Biochemist: A lone tryptophan sits among the arginines of this site. The target is an HTH MarR-type domain-containing protein from Actinomycetes, possibly just one domain of it, and the binder is a nanobody, numbered sequentially along its chain.

Target: MDDEAIQGSGGQAPPGTFEAELTDALVGIQRLIRRRLRGGLAGPRLRGAEVELLRLVESRPGIGVSEAAKELHLASNSVSTLVNQLVRDAYLIRETDPADRRAARLRLTGAAKKRLADWHRRRADLVGRQLSRLDEADRDALHAALPALRRLAGRLREDIEEPVSAQAGATAAPEAPWTEDTPS

Starting nanobody: QVQLQESGGGLVQAGGSLRLSCAASERIDRLDAMGWFRQGPGKEREFAAAIEPLIGITYYADSVKGRFTISRDNDKNTVYLQMNSLKPDDTAVYYCAADDFGEGGQHWDSDDYDYWGQGTQVTVSS

Backbone model:
């Protein structure tokens, strides 16, 4: 038995396995939610990375750029670019850290808080309506699965944070190659 | 609403290079992603490469990784696809696409892109 699994081509799980089916379900559900909610928010459209930064700052007001970069698995200059754009759009406030004038602390504006709350409400309403159409057994199964899904997400997050020496590409810089656009 | 115009296609010998350009009618740093898809003769359209223009993160199909490079110039609202070491199997119409909705899109899935160019032909002769 040779697991070399050579493959080279895309080590995807075979169709029909539990991991393939779980992955397809999670990705498919997120895509369907996305399509149903597209276009419903006022204001400038936000990029996915911007939304993730806003959610992080919501949960940790006053977070600095370096720590945000670690949490988001992005280079610090990428986070600075996101911050600059979000400050220009009036979604973030950048404050100088009194203990270190070269560091910034990030806070949401009222507009950002409202935008995140509106999005959360719309998503919860959509999902809640569809959950109410499931029979009780299915709703109970989904409810019972939540702790395991949270643990899986935690394991995935830990894997992203492991050092590159454990394997390549520890972060957003997918393959070292194309940093021409991350420049400095 | 976003209009996309590809250019740079043509005929090239195997082993050669081409650079495709895609000019957008509005700021690309307001888009979640721009990507390149291709459709060879008798084949279905397939993903080649994508970029998030604001912060420069890139994505590649395995079939082109190491040979193709996607990049952008936000000041010119343009995305480029540098194609090196071209093979006859790279012969296709190459389409530029854009996604302006930043919640959970999968950049390799053509169904997540709403705006498309008309395509530019790339032909690689042996």
């Amino acid at each position: 038995m040779d697991d070399e699994a050579i493959q080279g081509s895309g080590g995807q799980a075979p169709p029909g396995t539990f991991e393939a089916e779980l992955t397809d379900a999670l990705v498919g559900i997120q895509r369907l939610i996305r399509r149903r909610l597209r276009g419903g928010l006022a204001g400038p459209r936000l990029r996915g990375a911007e939304v993730e930064l806003l959610r992080l700052v919501e949960s940790r007001p006053g977070i600095g750029v370096s720590e945000a970069a670690k949490e988001l698995h992005l280079a610090s200059n990428s986070v600075s670019t996101l911050v600059n754009q979000l400050v220009r759009d009036a979604y973030l406030i950048r404050e100088t850290d009194p203990a270190d004038r070269r560091a910034a602390r990030l806070r949401l504006t009222g507009a950002a808080k409202k935008r995140l709350a509106d999005w959360h409400r719309r998503r919860a309403d959509l999902v809640g309506r569809q959950l109410s159409r499931l029979d009780e057994a299915d709703r109970d199964a989904l409810h019972a699965a939540l702790p395991a899904l949270r643990r899986l997400a935690g394991r995935l997050r830990e894997d992203i944070e492991e050092p590159v020496s454990a394997q390549a590409g520890a972060t957003a810089a997918p393959e070292a190659p194309w940093t021409e656009d991350t420049p400095s | 609403q976003v209009q996309l115009q590809e250019s740079g296609g043509g005929l090239v010998q195997a082993g050669g290079s081409l650079r495709l350009s895609c000019a957008a009618s509005e700021r690309i740093d307001r888009l979640d992603a721009m990507g390149w898809f291709r459709q060879g003769p008798g084949k279905e359209r397939e993903f080649a490469a994508a970029i998030e223009p604001l912060i420069g993160i890139t994505y590649y199909a395995d079939s082109v990784k190491g040979r193709f490079t996607i990049s952008r110039d936000n000041d010119k609202n343009t995305v480029y696809l540098q194609m090196n070491s071209l093979k006859p199997d790279d012969t296709a119409v190459y389409y530029c696409a854009a996604d302006d909705f930043g919640e959970g899109g999968q950049h390799w899935d053509s169904d997540d892109y709403d705006y498309w160019g008309q395509g530019t032909q790339v032909t690689v002769s042996s």

Structural biologist: That tryptophan is the target's W119, on a helix. Nearby are its helical R31, R34, R35 and R38, and a loop bearing R45 and R47. Every structure here, and every verdict on binding, is computed rather than measured. Each step is compared with the reference, the best design so far.

Biochemist: Is the nanobody with R30→P + L31→F + F101→Y + E103→Q a stronger or weaker binder?

Structural biologist: Weaker, by prediction, with no reliable pose. In CDR1, R30 pairs with the target's D89 and L31 grazes its R47. In CDR3, F101 lies against the target's R34, R38 and W119, while E103 forms salt bridges with its R55 and R123. Losing those charge pairs could hurt, but no substitution can be singled out.

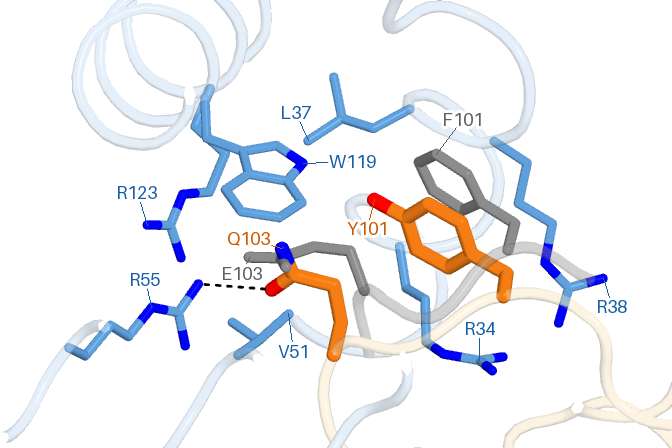
E103→Q and F101→Y near the target's R34, R38, R55, W119 and R123, with old side chains gray, new ones orange and target residues blue. These views use one predicted model apiece and draw its polar contacts as dashes; the text goes by what most predictions agree on, which may be fewer bonds.

Biochemist: Is the D99→S variant a stronger binder?

Structural biologist: No, it's predicted to bind about as well, so D99 stays. This CDR3 aspartate pairs with the target's R34 and R38, whereas serine only brushes R34. The pose shifts and the binder's I57 reaches the target's L74, which may compensate.

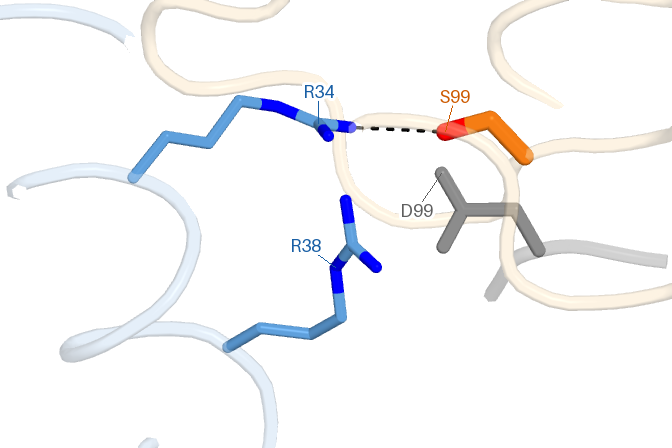
D99→S beside the target's R34 and R38.

Biochemist: What's L54→V likely to do to binding?

Structural biologist: Likely diminish it greatly, according to the prediction. L54, in CDR2, rests on the target's helical T81, and with valine no dependable pose emerges. A shorter side chain that branches nearer the backbone may fail to fill that spot.

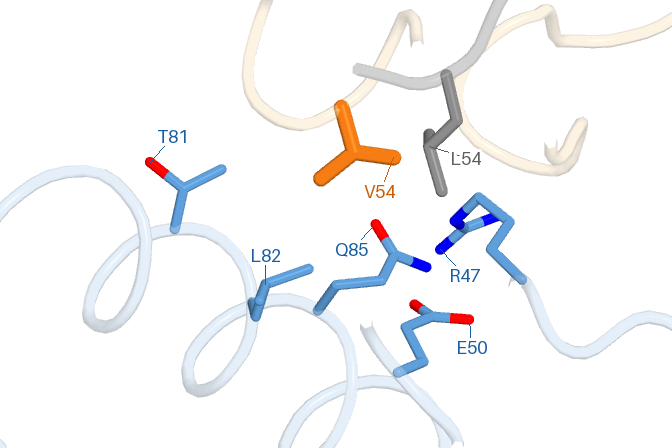
L54→V near the target's R47, T81, L82 and Q85.

Biochemist: Consider G105→R. Does it raise, lower or preserve binding?

Structural biologist: Raises it in the model, making this the new reference. The CDR3 glycine hardly meets the target's R34. Arginine lies along the target's A49, E52 and L74 and forms a salt bridge with E52, apparently exploiting an acidic spot on a basic surface. As the pose adjusts, the binder's E26 pairs with the target's R45, though G102 and E103 give up some hydrogen bonds.

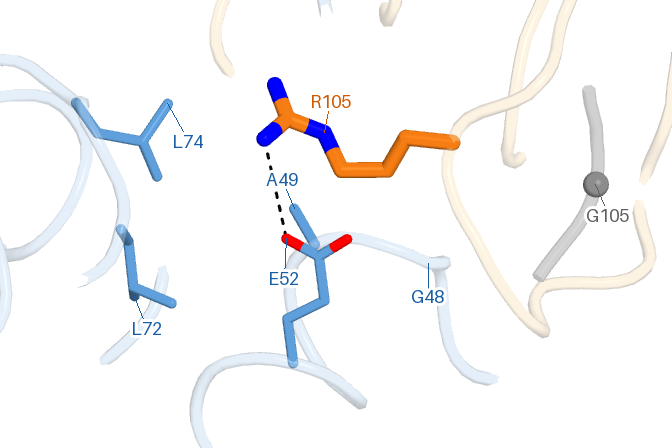
G105→R by the target's A49, E52 and L74, with the old binder overlaid on the new pose.

Biochemist: Is the D112→Q variant stronger or weaker than that reference?

Structural biologist: Neither, it's computed to be about on par, and isn't kept. In CDR3, D112 forms a salt bridge with the target's R34. Glutamine still leans on R34 and hydrogen-bonds to it through side chain and backbone, which seems a fair exchange for the charge.

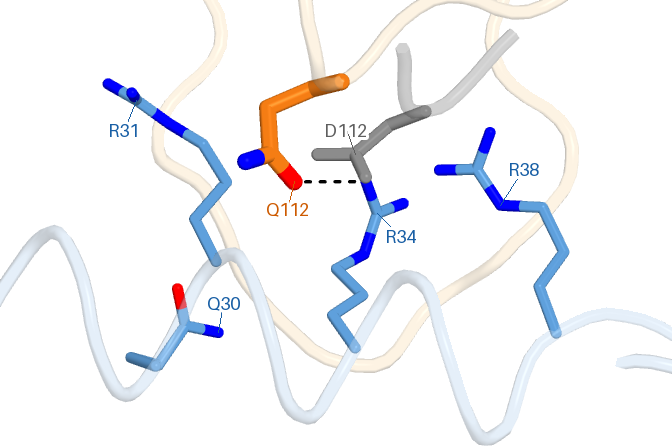
D112→Q near the target's R34 and R38.

Biochemist: Does L54→K + Y59→I + D99→W + D112→Q give a stronger binder?

Structural biologist: No, a far weaker one is predicted, without a credible pose. In the reference, L54 nestles against the target's R47, T81 and Q85, Y59 in CDR2 touches its P174, and both aspartates pair with its arginines. Lysine beside R47 is a plausible culprit, but isn't tested alone.

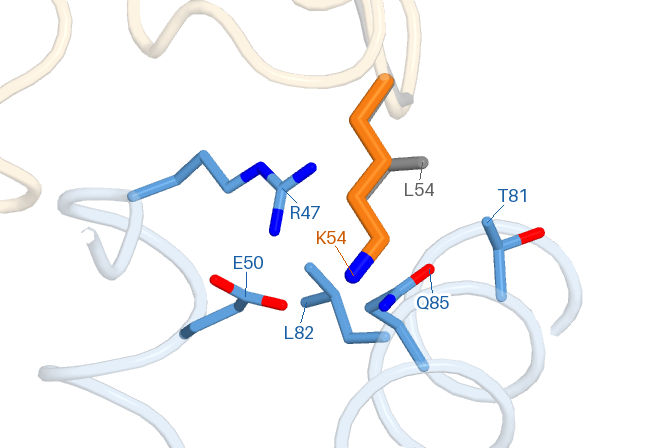
L54→K near the target's R47, T81 and Q85, with the variant overlaid on the earlier pose.

Biochemist: What's G102→W likely to do?

Structural biologist: Likely diminish binding, the model says. This CDR3 glycine makes a backbone hydrogen bond with the target's L46. Tryptophan instead contacts the target's R47, G48, V51 and W119, but the pose moves and the binder's R105 loses A49 and its salt bridge with E52. The added bulk seems to cost more than it earns.

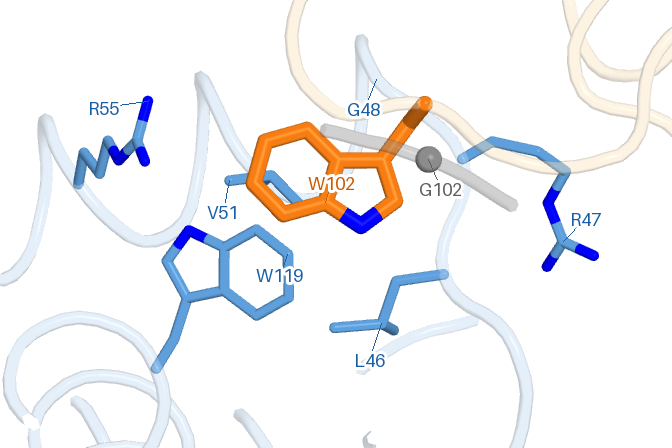
G102→W among the target's L46, R47, G48, V51 and W119.

Biochemist: Consider L54→V again, now with R105 present. Does it raise, lower or preserve binding?

Structural biologist: Lowers it sharply in the prediction, again leaving no trustworthy pose. Leucine here spans the target's R47, T81 and Q85. Valine is also hydrophobic, so the repeated result suggests that reach and shape matter.

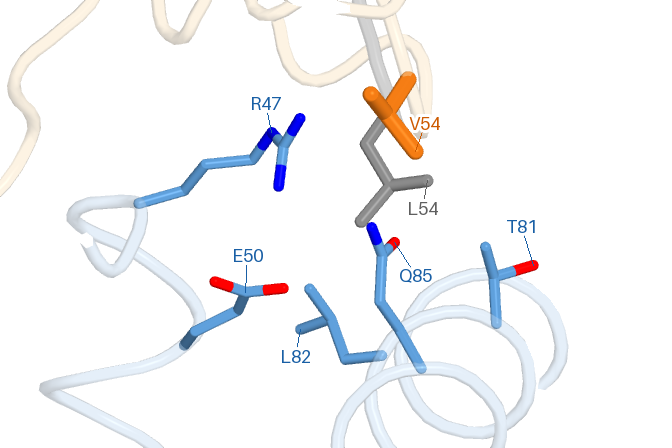
L54→V facing the target's R47, T81 and Q85.

Biochemist: Is the I55→W variant stronger or weaker?

Structural biologist: Much weaker, as computed, and it can't be placed with confidence. I55, in CDR2, fits against the target's helical S78, T81 and L82. An indole ring is probably too large for that space.

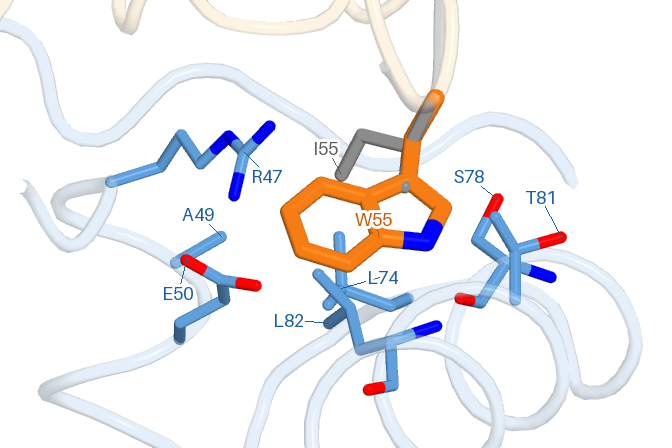
I55→W near the target's S78, T81 and L82, with the variant overlaid on the earlier pose.

Biochemist: Is the D29→Q variant a stronger binder?

Structural biologist: No, it's predicted to be weaker. Either residue at this CDR1 position hydrogen-bonds through its backbone to the target's R47, so the local contact doesn't explain it. The pose shifts, however, and the binder's E26 and R105 lose their salt bridges with the target's R45 and E52.

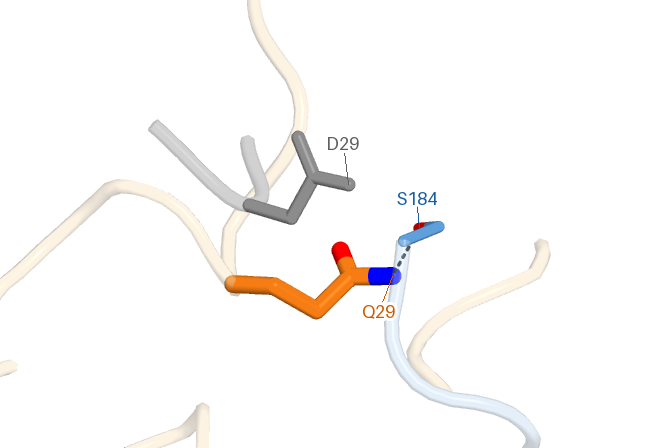
D29→Q with the target's S184.

Biochemist: What's D111→E likely to do to binding?

Structural biologist: Likely nothing, by the calculation, so the reference stands. Both acids at this CDR3 position make a backbone hydrogen bond to the target's R35. The longer glutamate also reaches its R31 for a salt bridge, but an exposed charge pair may add little.

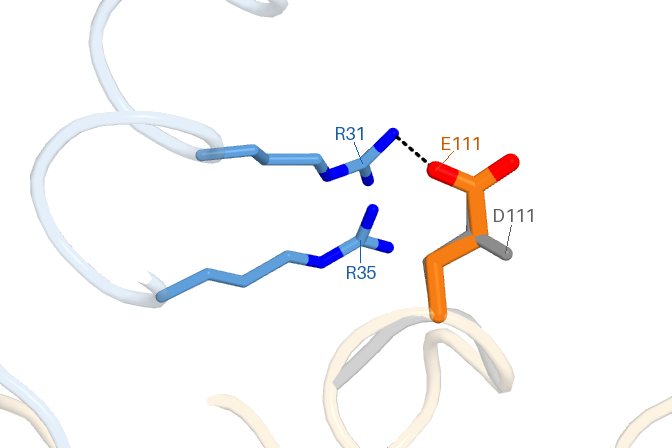
D111→E by the target's R31 and R35, with the old binder overlaid on the new pose.

Biochemist: Consider D32→G. Does it raise, lower or preserve binding?

Structural biologist: Lowers it greatly in the model, and no convincing pose remains. D32, in CDR1, sits against the target's R47 and hydrogen-bonds to the backbone of its G48. Glycine has no side chain for either job, and may also loosen the loop.

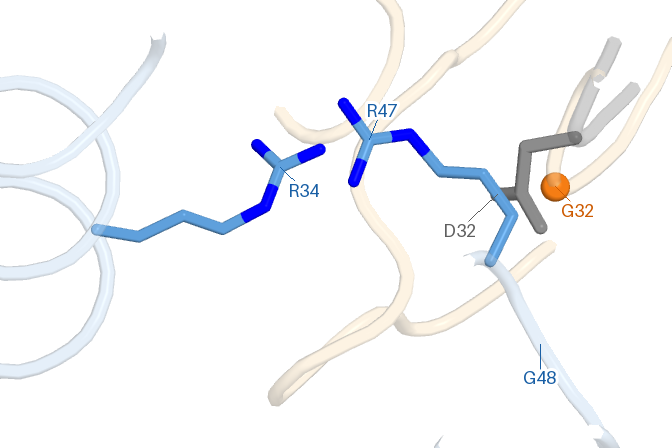
D32→G near the target's R47 and G48.

Biochemist: Is T58→I + G102→I + R105→I + D112→G stronger or weaker than the reference?

Structural biologist: Far weaker, by prediction, with the pose unresolved. T58, in CDR2, has no lasting target contact. But isoleucine can't reproduce R105's salt bridge with the target's E52, glycine can't reproduce D112's with R34, and position 102 gains bulk beside the target's L46. Any of these could contribute.

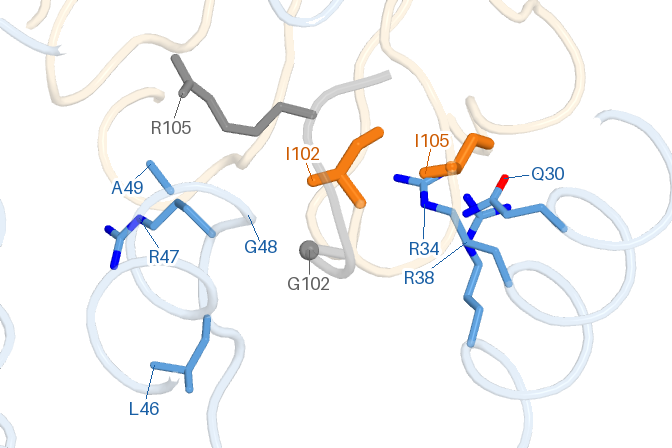
R105→I and G102→I near the target's R34, L46, G48 and A49, with the variant overlaid on the earlier pose.

Biochemist: Is the D114→F variant a stronger binder?

Structural biologist: No, it's modelled as weaker. D114, in CDR3, both lies against the target's R38 and pairs with its charge. Phenylalanine keeps only the packing, so an acid seems the better partner. The binder also shifts, and R105 parts from the target's E52 and approaches the like-charged R34.

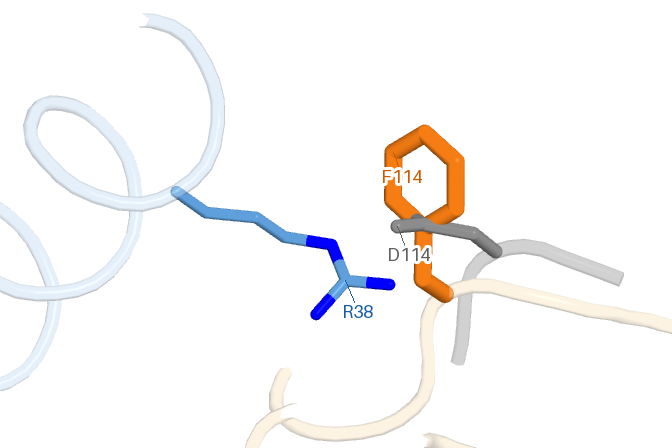
D114→F beside the target's R38.

Biochemist: What's E26→S + L31→V + D32→Y + D100→S likely to do?

Structural biologist: Likely diminish binding severely; the prediction finds no reliable pose. E26 in CDR1 and D100 in CDR3 both pair with the target's R45, which serines can't do. L31 only skims that loop, while tyrosine may be too big for D32's place by the target's R47 and G48. Their separate effects are unknown.

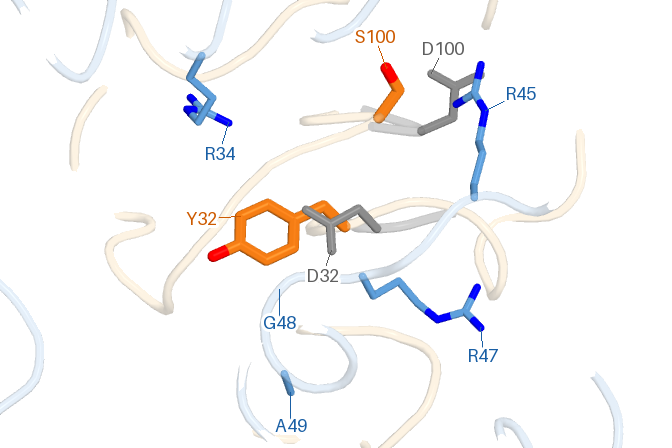
D32→Y and D100→S near the target's R45, R47 and G48.

Biochemist: Consider D32→N. Does it raise, lower or preserve binding?

Structural biologist: Raises it, as computed, and it becomes the reference. Asparagine keeps aspartate's contact with the target's R47 and its hydrogen bond to the G48 backbone. Given the glycine result, a small polar side chain seems to matter here more than charge. The gain may come from the altered pose: the binder's E103 reaches the target's V51 and R115, and D109 pairs with R34, though D99 and F101 let go of that arginine.

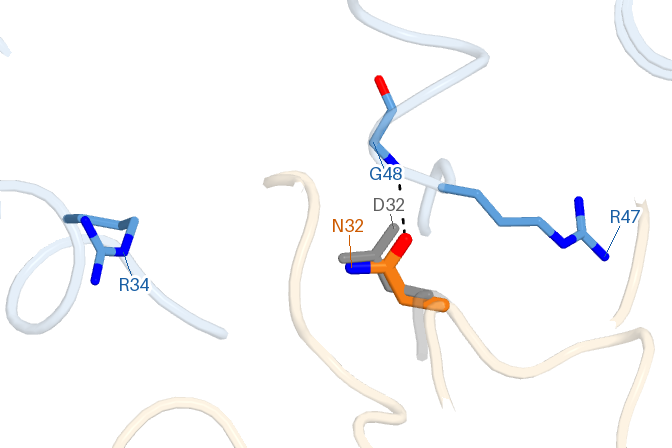
D32→N near the target's R34, R47 and G48.

Biochemist: Is I55→T + Y59→F + G104→L + D112→Q stronger or weaker than that?

Structural biologist: Stronger, by prediction, so all four carry forward. In CDR3, G104 scarcely reaches the target's G48, whereas leucine settles against its Q30 and R34. Q112 trades a salt bridge with R34 for hydrogen bonds. T55 keeps the target's T81 and L82 but releases L74 and S78, with the binder's I57 taking up S78. Neither residue at 59 holds a steady contact. Leucine's new packing is an attractive explanation, but only D112→Q appears alone, where it is neutral.

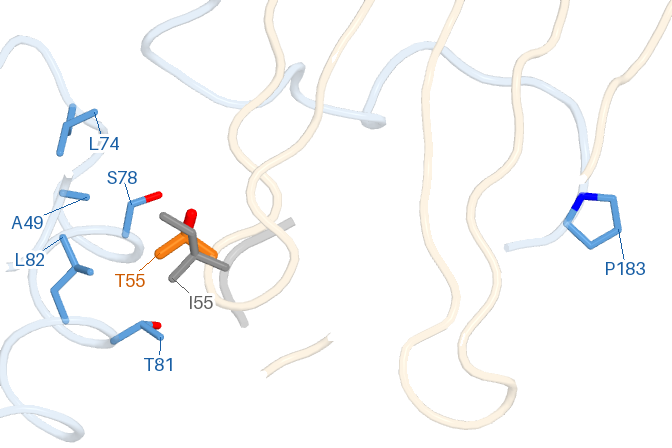
I55→T near the target's L74, S78, T81 and L82.

Biochemist: Does L54→R + F59→L + D99→W + L104→A give a stronger binder?

Structural biologist: No, a far weaker one is predicted, lacking a dependable pose. F59 has no steady contact to lose. However, arginine brings positive charge to L54's place beside the target's R47, tryptophan removes D99's salt bridge with R34, and alanine shortens L104's reach toward Q30 and R34. The blame can't be apportioned.

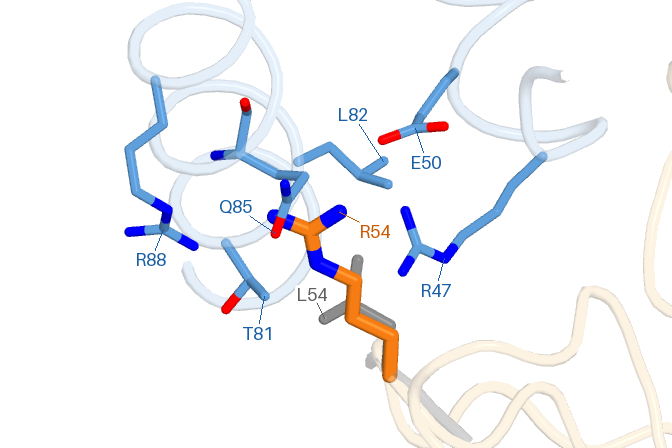
L54→R near the target's R47, T81 and Q85, with the variant overlaid on the earlier pose.

Biochemist: Which design comes out best overall?

Structural biologist: The one carrying D32→N + I55→T + Y59→F + G104→L + G105→R + D112→Q. It's predicted to bind far better than the start, with a confidently modelled interface.

Its sequence: QVQLQESGGGLVQAGGSLRLSCAASERIDRLNAMGWFRQGPGKEREFAAAIEPLTGITFYADSVKGRFTISRDNDKNTVYLQMNSLKPDDTAVYYCAADDFGELRQHWDSDQYDYWGQGTQVTVSS

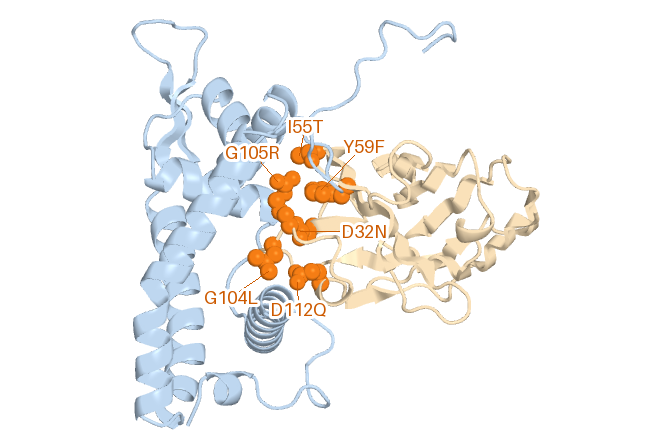
The whole final complex, with the target pale blue, the binder pale orange and side chains that differ from the start as orange spheres.

Biochemist: So what does this target want from a binder?

Structural biologist: The predictions favor a largely acidic CDR3 facing its arginines: the binder's D99 at R34, D100 at R45, E103 at R115, D109 at R31, D111 at R35 and D114 at R38. Not every charge is needed, since serine at 99 and glutamine at 112 are tolerated. Amid those acids, they favor arginine at 105 for the target's E52, a pairing lost in several variants predicted to be weaker.

For packing, they favor leucine at 54 against the target's R47, T81 and Q85, and a modest side chain at 55 against T81 and L82. Position 32 suits a small polar residue, preferably asparagine, that bonds to the target's G48 backbone. The best design also sets F101 against the target's R34, L37, R38 and W119, and L104 against Q30 and R34, though neither is tested in isolation.

They disfavor valine at 54, glycine at 32, tryptophan at 55 or 102, and giving up the acids at 29 and 114 for glutamine and phenylalanine respectively. Positive charge at 54 also looks risky, though that evidence comes only from combined substitutions.